The binder covers a patch of beta sheet and adjoining loops on Rpo8, a subunit of the DNA-directed RNA polymerase of Sulfolobaceae. The surface mixes exposed hydrophobic side chains with polar and charged groups, and the 76-residue minibinder lays its first and third helices across it.

Target sequence: MLSKNSYEYQELCRITSIEQGAIRGIDVIKLDCGKIKIDVDMISQINVFTANQQVKFIISKNKPEFTNNDFCAHGYVVTEKHQESYVTIISLFGPLIRIVSDESFCNKYNISIMDHVYVCIIKT

Starting binder: MNKEYLEMKLKLYSLVDKVAIFYLVKKISKEEAFKKFEEEFKEFMKENGNNFSEEEIEEFKEFGKEFLEYILKELE

Folding the sequences together gives this model.
């Protein structure tokens, strides 16, 4: 039985940049997770991350363990679009997460539109 | 920015998110989404806006419209 620490998605990623977003007070953390690229809207006042950090990015239907040096938030899967790439949008009840992948993220990781998930960025 | 101002902005994120989901699920136009936001914002401010000036309330409304525009563009 291997469900302990079994998250829908877990990847070691590198923060390539933290950029000012389109909305005042919200930055965008850009994550390189290999084949998957992730943009995370982050309220500037609560950001604990810097560029070039290695982090563990987690999406889980169950709440992961985390510390006050990490970021975890509850959200839901809004939509997944496919043109040249798949783009999966998760809302943290306002701020967005954009996941870009070459195949359907939702199908691959067994996540459905409007599922509620926890999204965590854990310092390594 | 004082604590009450920040708390209001956080509540506005949630209000806009709700309008954006309504837009997506109900397939309304962007114009209808902004109209719905203004209606919801007016009601929201009746309950939550008593400690803010008319100028501050207008600033919150403009912020909410900007955030809604952002979200709708990302959902396209």
């Amino acid at each position: 039985m291997l469900s302990k620490n079994s998250y829908e998605y877990q990847e070691l990623c590198r923060i390539t940049s933290i950029e000012q977003g389109a909305i005042r007070g919200i930055d965008v953390i850009k994550l390189d997770c290999g084949k998957i690229k992730i943009d995370v809207d982050m309220i500037s006042q609560i950001n604990v991350f810097t560029a070039n950090q290695q982090v563990k990015f987690i999406i889980s239907k169950n709440k992961p363990e985390f510390t006050n040096n990490d970021f975890c938030a509850h959200g839901y899967v809004v939509t997944e679009k496919h043109q040249e790439s798949y783009v999966t949008i998760i809302s943290l009840f306002g701020p967005l997460i954009r996941i870009v992948s070459d195949e359907s993220f939702c199908n691959k990781y067994n996540i459905s539109i409007m599922d509620h998930v926890y999204v965590c960025i854990i310092k390594t | 920015m004082n604590k009450e101002y920040l708390e209001m902005k956080l509540k506005l994120y949630s209000l806009v998110d709700k309008v954006a989901i309504f837009y997506l699920v109900k397939k309304i136009s962007k114009e209808e989404a902004f109209k719905k936001f203004e209606e919801e914002f007016k009601e929201f401010m009746k309950e939550n806006g008593n400690n803010f000036s008319e100028e501050e309330i207008e600033e919150f409304k403009e912020f909410g419209k900007e955030f809604l525009e952002y979200i709708l563009k990302e959902l396209e």

All structures here are computed, and calculation rather than experiment decides whether a mutation strengthens binding, weakens it or leaves it alone. Each variant is made from the template, the best design so far, and compared with it. Rpo8 residues are always marked as the target's; all others belong to the binder.

## Variant 1: Asp17

Mutating aspartate 17 to tryptophan, in the first helix, gives a predicted loss. Asp17 hydrogen bonds to target Tyr76 and Ser91 and to the backbone of target Gly94. The indole reaches target Val78 and Leu96 but gives up target Tyr76, while Tyr13 and Leu75 lose hydrophobic contacts. Its bulk probably disturbs the fit.

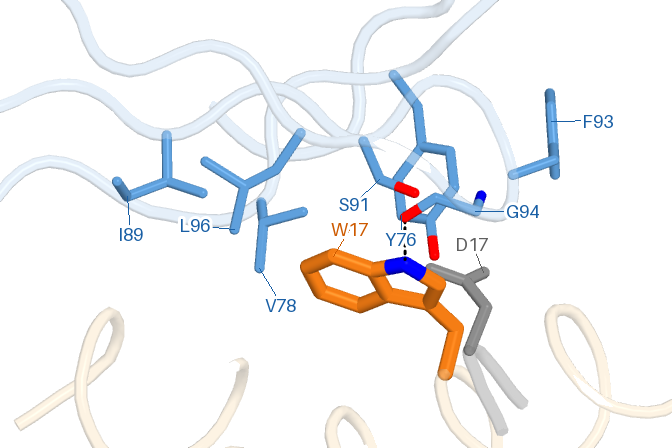
Aspartate 17 to tryptophan near target Tyr76, Ser91 and Gly94, with the old side chain gray, the new one orange and target residues blue. Only one of the repeated predictions is pictured each time, with dashes for its possible hydrogen bonds; the text follows the consensus of the predictions, so the two can differ.

## Variant 2: Glu66 and Glu74

Changing glutamate 66 to glycine and glutamate 74 to lysine puts this variant behind in the prediction. Position 66 only grazes target Ile23 either way, but Lys74 replaces a salt bridge to target Arg98 with a like charge. Repulsion is a plausible cause, although glycine could also weaken the third helix.

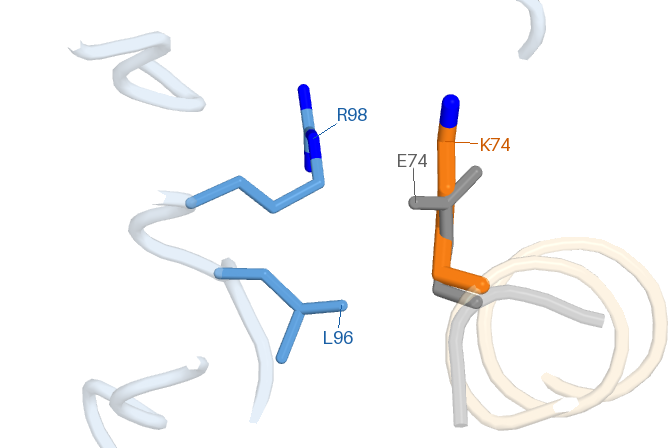
Glutamate 74 to lysine, beside target Leu96 and Arg98.

## Variant 3: Leu24 and Tyr70

Leucine 24 to isoleucine with tyrosine 70 to valine produces a large predicted loss. Tyr70, on the third helix, hydrogen bonds to target Asp41 and Arg98 and lies against target Leu96. Valine retains only the contacts with target Ala22 and Ile23. That seems more costly than losing Leu24's faint touch on target Val78, but the mutations are not tested separately.

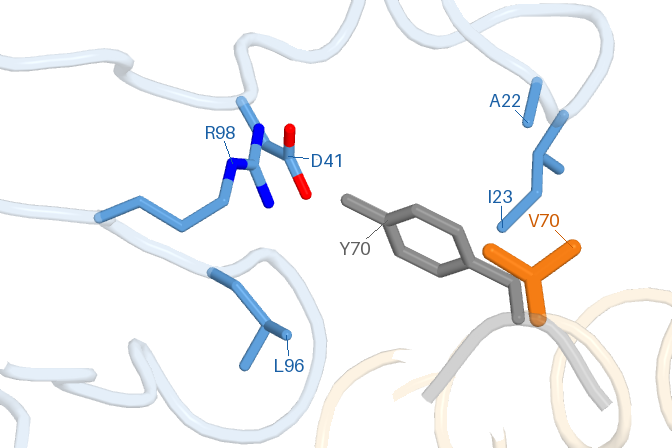
Tyrosine 70 to valine, among target Ile23, Asp41, Leu96 and Arg98.

## Variant 4: Glu74

For glutamate 74 to leucine alone, the predicted effect is negative. The backbone hydrogen bond to target Lys81 survives, but the salt bridge to target Arg98 becomes a simple packing contact, and positions 70 and 74 both leave target Leu96. This suggests that the arginine prefers a polar partner.

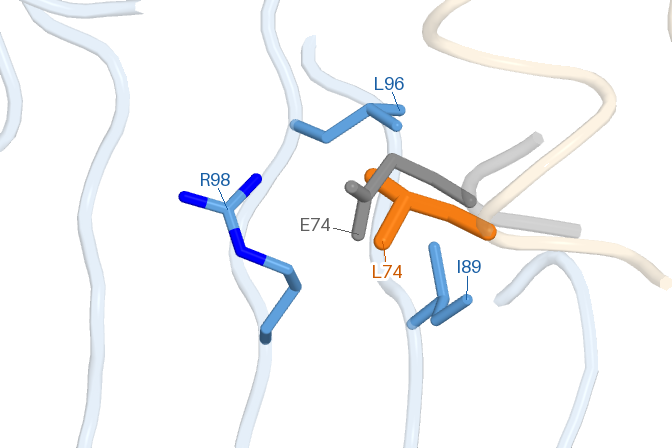
Glutamate 74 to leucine, with target Ile89, Leu96 and Arg98.

## Variant 5: Tyr13

Mutating tyrosine 13 to methionine gives a large predicted gain. From the first helix, tyrosine rests on target Ile26 and Ile43; methionine keeps both and also reaches target Pro95. A flexible, nonpolar chain presumably follows this hydrophobic surface better than a rigid ring. This variant becomes the template.

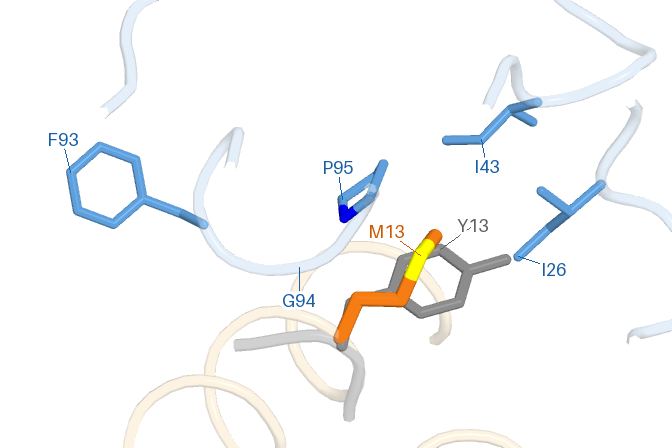
Tyrosine 13 to methionine, with target Ile26, Ile43 and Pro95.

## Variant 6: Lys3 and Glu76

Lysine 3 to proline with glutamate 76 to glutamine leaves the prediction about level. Position 3 has no lasting contact with the target, and position 76 holds target Lys81 through its backbone, which glutamine does too. Neither mutation is kept.

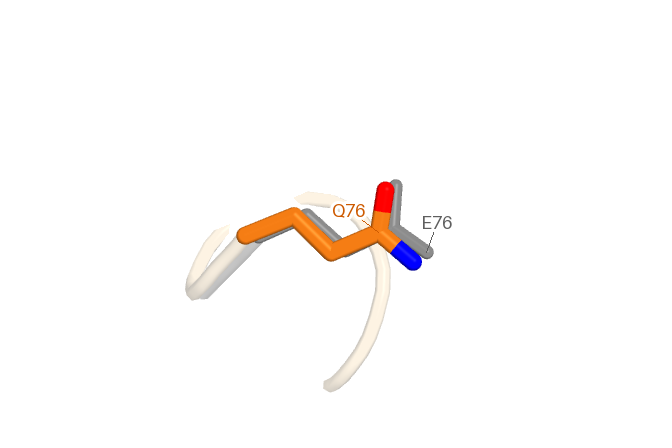
Glutamate 76 to glutamine, with no target residue near enough to draw.

## Variant 7: Leu75

The predicted effect of leucine 75 to phenylalanine is roughly neutral. At the end of the third helix, the ring keeps target Val78 and adds target Ile89 and Leu96, while Tyr70 stops packing against target Asp41. The broader contact brings no evident benefit, and Leu75 stays.

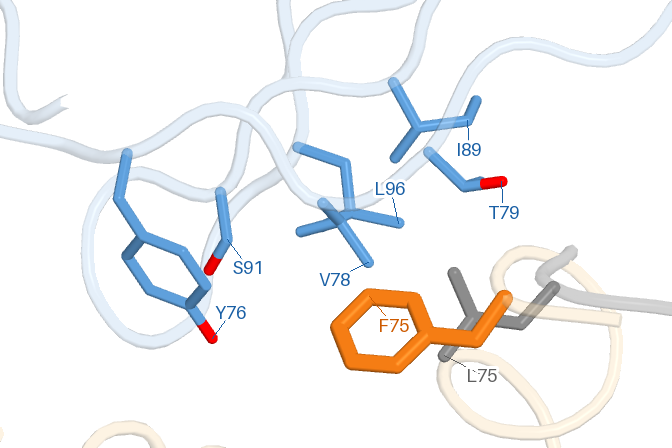
Leucine 75 to phenylalanine, near target Val78, Ile89 and Leu96.

## Variant 8: Leu24

Changing leucine 24 to tryptophan makes little predicted difference. Leucine only brushes target Val78, whereas the indole settles against target Thr79. This first-helix position may be too peripheral to matter much, and the template is unchanged.

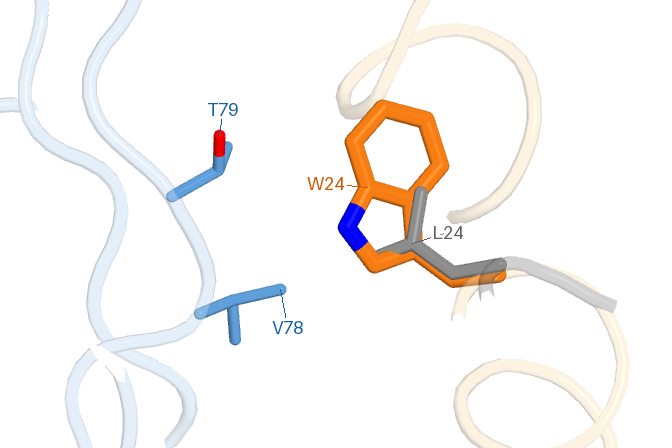
Leucine 24 to tryptophan, beside target Val78 and Thr79.

## Variant 9: Met1 and Phe67

With methionine 1 to leucine and phenylalanine 67 to tyrosine, the variant comes out behind in the prediction. Leu1 sits more firmly on target Gln45. On the third helix, Tyr67 keeps target Ile26 and Gly94, adds target Ile23 and hydrogen bonds to that glycine's backbone. Tyr70 loses its packing against target Asp41, but the contacts offer no clear explanation.

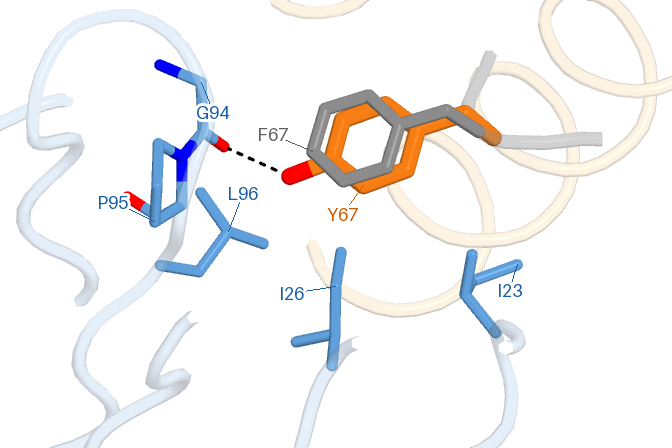
Phenylalanine 67 to tyrosine, with target Ile23, Ile26 and Gly94.

## Variant 10: Phe67 and Glu74

Combining phenylalanine 67 to tryptophan with glutamate 74 to arginine has a strongly negative predicted effect. Trp67 spreads onto target Ile23 and Pro95, but Arg74 faces target Arg98 with a like charge and releases target Lys81. Tyr70 also loses its hydrogen bond to target Arg98. Repulsion and crowding may both contribute.

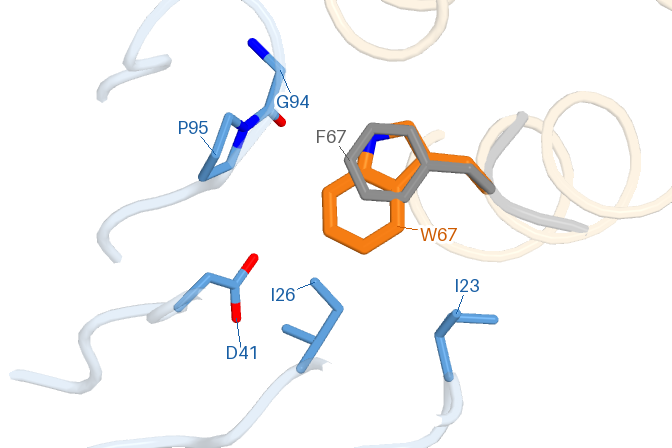
Phenylalanine 67 to tryptophan, among target Ile23, Ile26, Gly94 and Pro95.

## Variant 11: Asp17

Aspartate 17 to tyrosine comes out far behind in the prediction. Tyrosine still hydrogen bonds to target Tyr76 and Ser91, though Ile21 loses contact with the former. The contacts hardly explain so large a drop. Taken with the tryptophan result, it suggests that big rings fit poorly here.

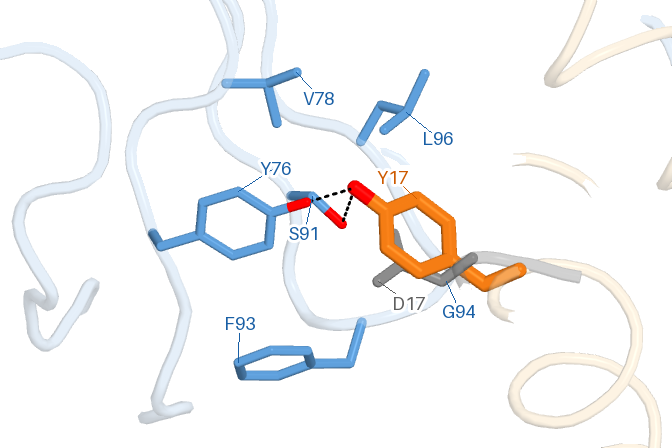
Aspartate 17 to tyrosine, near target Tyr76, Ser91 and Phe93.

## Variant 12: Phe63

Phenylalanine 63 to leucine, in the third helix, brings a predicted loss. The ring lies against target Ile23, which leucine scarcely reaches. Covering this loop residue apparently takes the longer side chain.

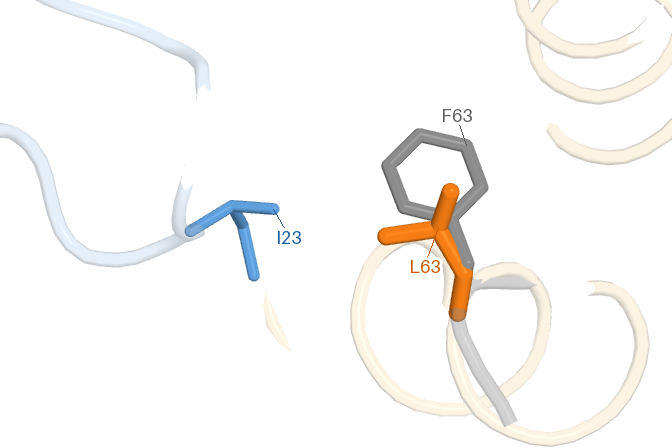
Phenylalanine 63 to leucine, beside target Ile23.

## Variant 13: Ile71 and Glu76

For isoleucine 71 to alanine with glutamate 76 to leucine, the predicted loss is large. Alanine almost abandons target Leu96, and the terminal residue no longer makes its backbone hydrogen bond to target Lys81. Either change could loosen this end of the binder.

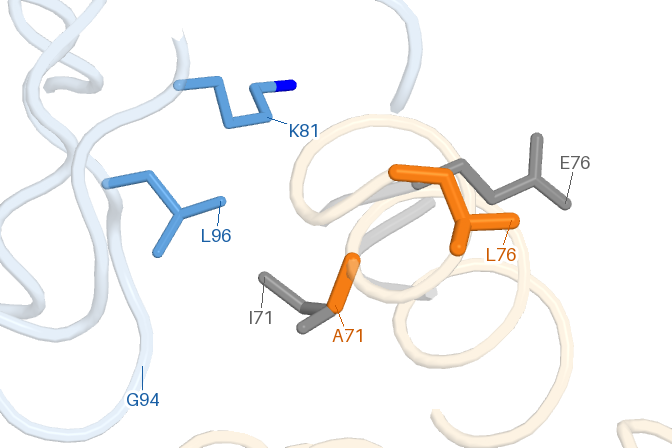
Isoleucine 71 to alanine and glutamate 76 to leucine, with target Lys81, Gly94 and Leu96.

## Variant 14: Lys9 and Ile71

With lysine 9 to arginine and isoleucine 71 to leucine, the variant comes out ahead in the prediction. Lys9, on the first helix, hardly meets target Arg24, whereas Arg9 hydrogen bonds to its backbone despite the like charges. Leu71 stays on target Leu96, and nearby Leu75 gains target Ile89. The benefit could come from the new bond, adjusted packing or both. Both mutations enter the template.

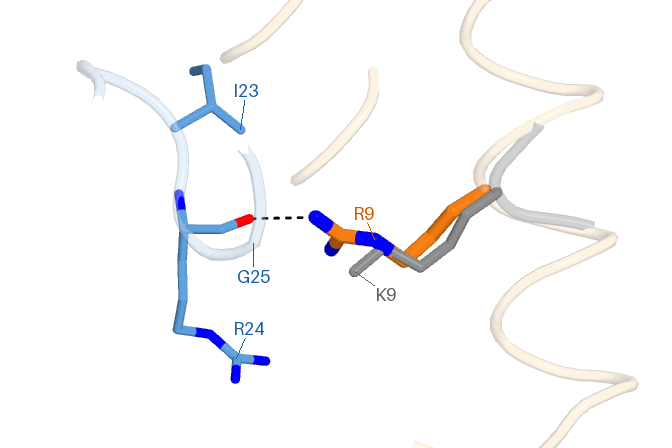
Lysine 9 to arginine, near target Ile23, Arg24 and Gly25.

## Variant 15: Glu59

Glutamate 59 to aspartate leaves the prediction essentially unchanged. This third-helix position, previously without a stable partner, now forms a salt bridge with target Arg24, as does Glu66. Meanwhile Leu6 loses target Gln45 and Met13 loses target Ile26, perhaps cancelling any benefit. The template keeps Glu59.

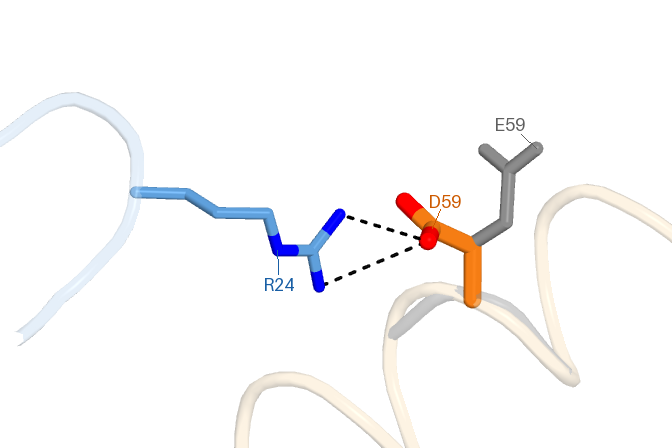
Glutamate 59 to aspartate, beside target Arg24.

## Variant 16: Lys26 and Glu74

Lysine 26 to asparagine with glutamate 74 to asparagine roughly ties with the template in the prediction. Position 26 makes no persistent contact. Asn74 keeps target Lys81 and Leu96 and exchanges the salt bridge to target Arg98 for a hydrogen bond, so a neutral polar partner seems sufficient. The pair is not carried forward.

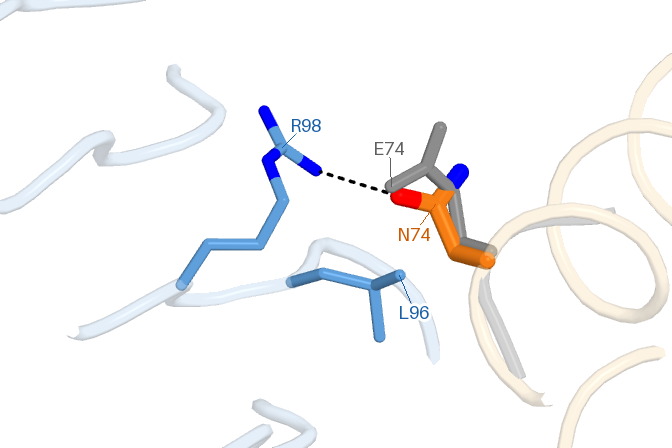
Glutamate 74 to asparagine, with target Leu96 and Arg98.

## Variant 17: Met13

The predicted effect of methionine 13 to tryptophan is strongly negative. The indole still touches target Ile26, Ile43 and Pro95, but Leu10 loses target Ile43, Phe67 loses target Ile26, and Met1 loses its backbone bond to target Gln45. The ring appears to fit only at the expense of other contacts.

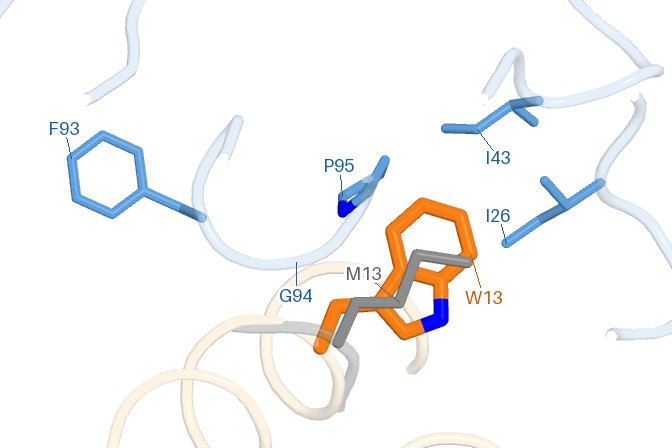
Methionine 13 to tryptophan, among target Ile26, Ile43 and Pro95.

## The resulting design

The best design is variant 14, which carries Arg9, Met13 and Leu71 and comes out far ahead of the starting binder in the prediction.

Final sequence: MNKEYLEMRLKLMSLVDKVAIFYLVKKISKEEAFKKFEEEFKEFMKENGNNFSEEEIEEFKEFGKEFLEYLLKELE

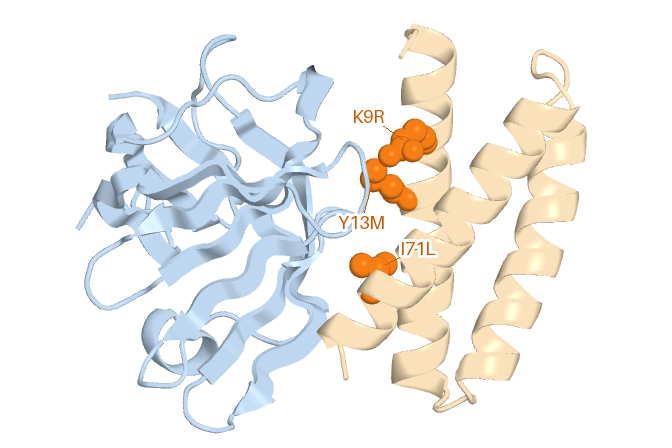
The final complex, with the target pale blue, the binder pale orange and the side chains that differ from the start as orange spheres.

On the first helix, the predictions favor a flexible hydrophobic side chain at position 13, against target Ile26, Ile43 and Pro95, and a small hydrogen-bonding aspartate at 17, facing target Tyr76 and Ser91. Arg9, reaching the backbone of target Arg24, is favored in combination with Leu71.

On the third helix, they favor phenylalanine at 63 over target Ile23 and a hydrogen-bond acceptor, glutamate or asparagine, at 74 opposite target Arg98. Paired mutations also support, less directly, keeping Phe67, a tyrosine at 70 that bonds to target Asp41 and Arg98, a substantial aliphatic residue at 71 on target Leu96, and the terminal backbone bond to target Lys81.

The predictions disfavor large rings at 13 and 17 and a nonpolar or, probably, positive residue at 74. Extra contacts at 24, 59 and 75 bring no clear predicted gain, so a good fit at the central positions appears to matter more than touching more of Rpo8.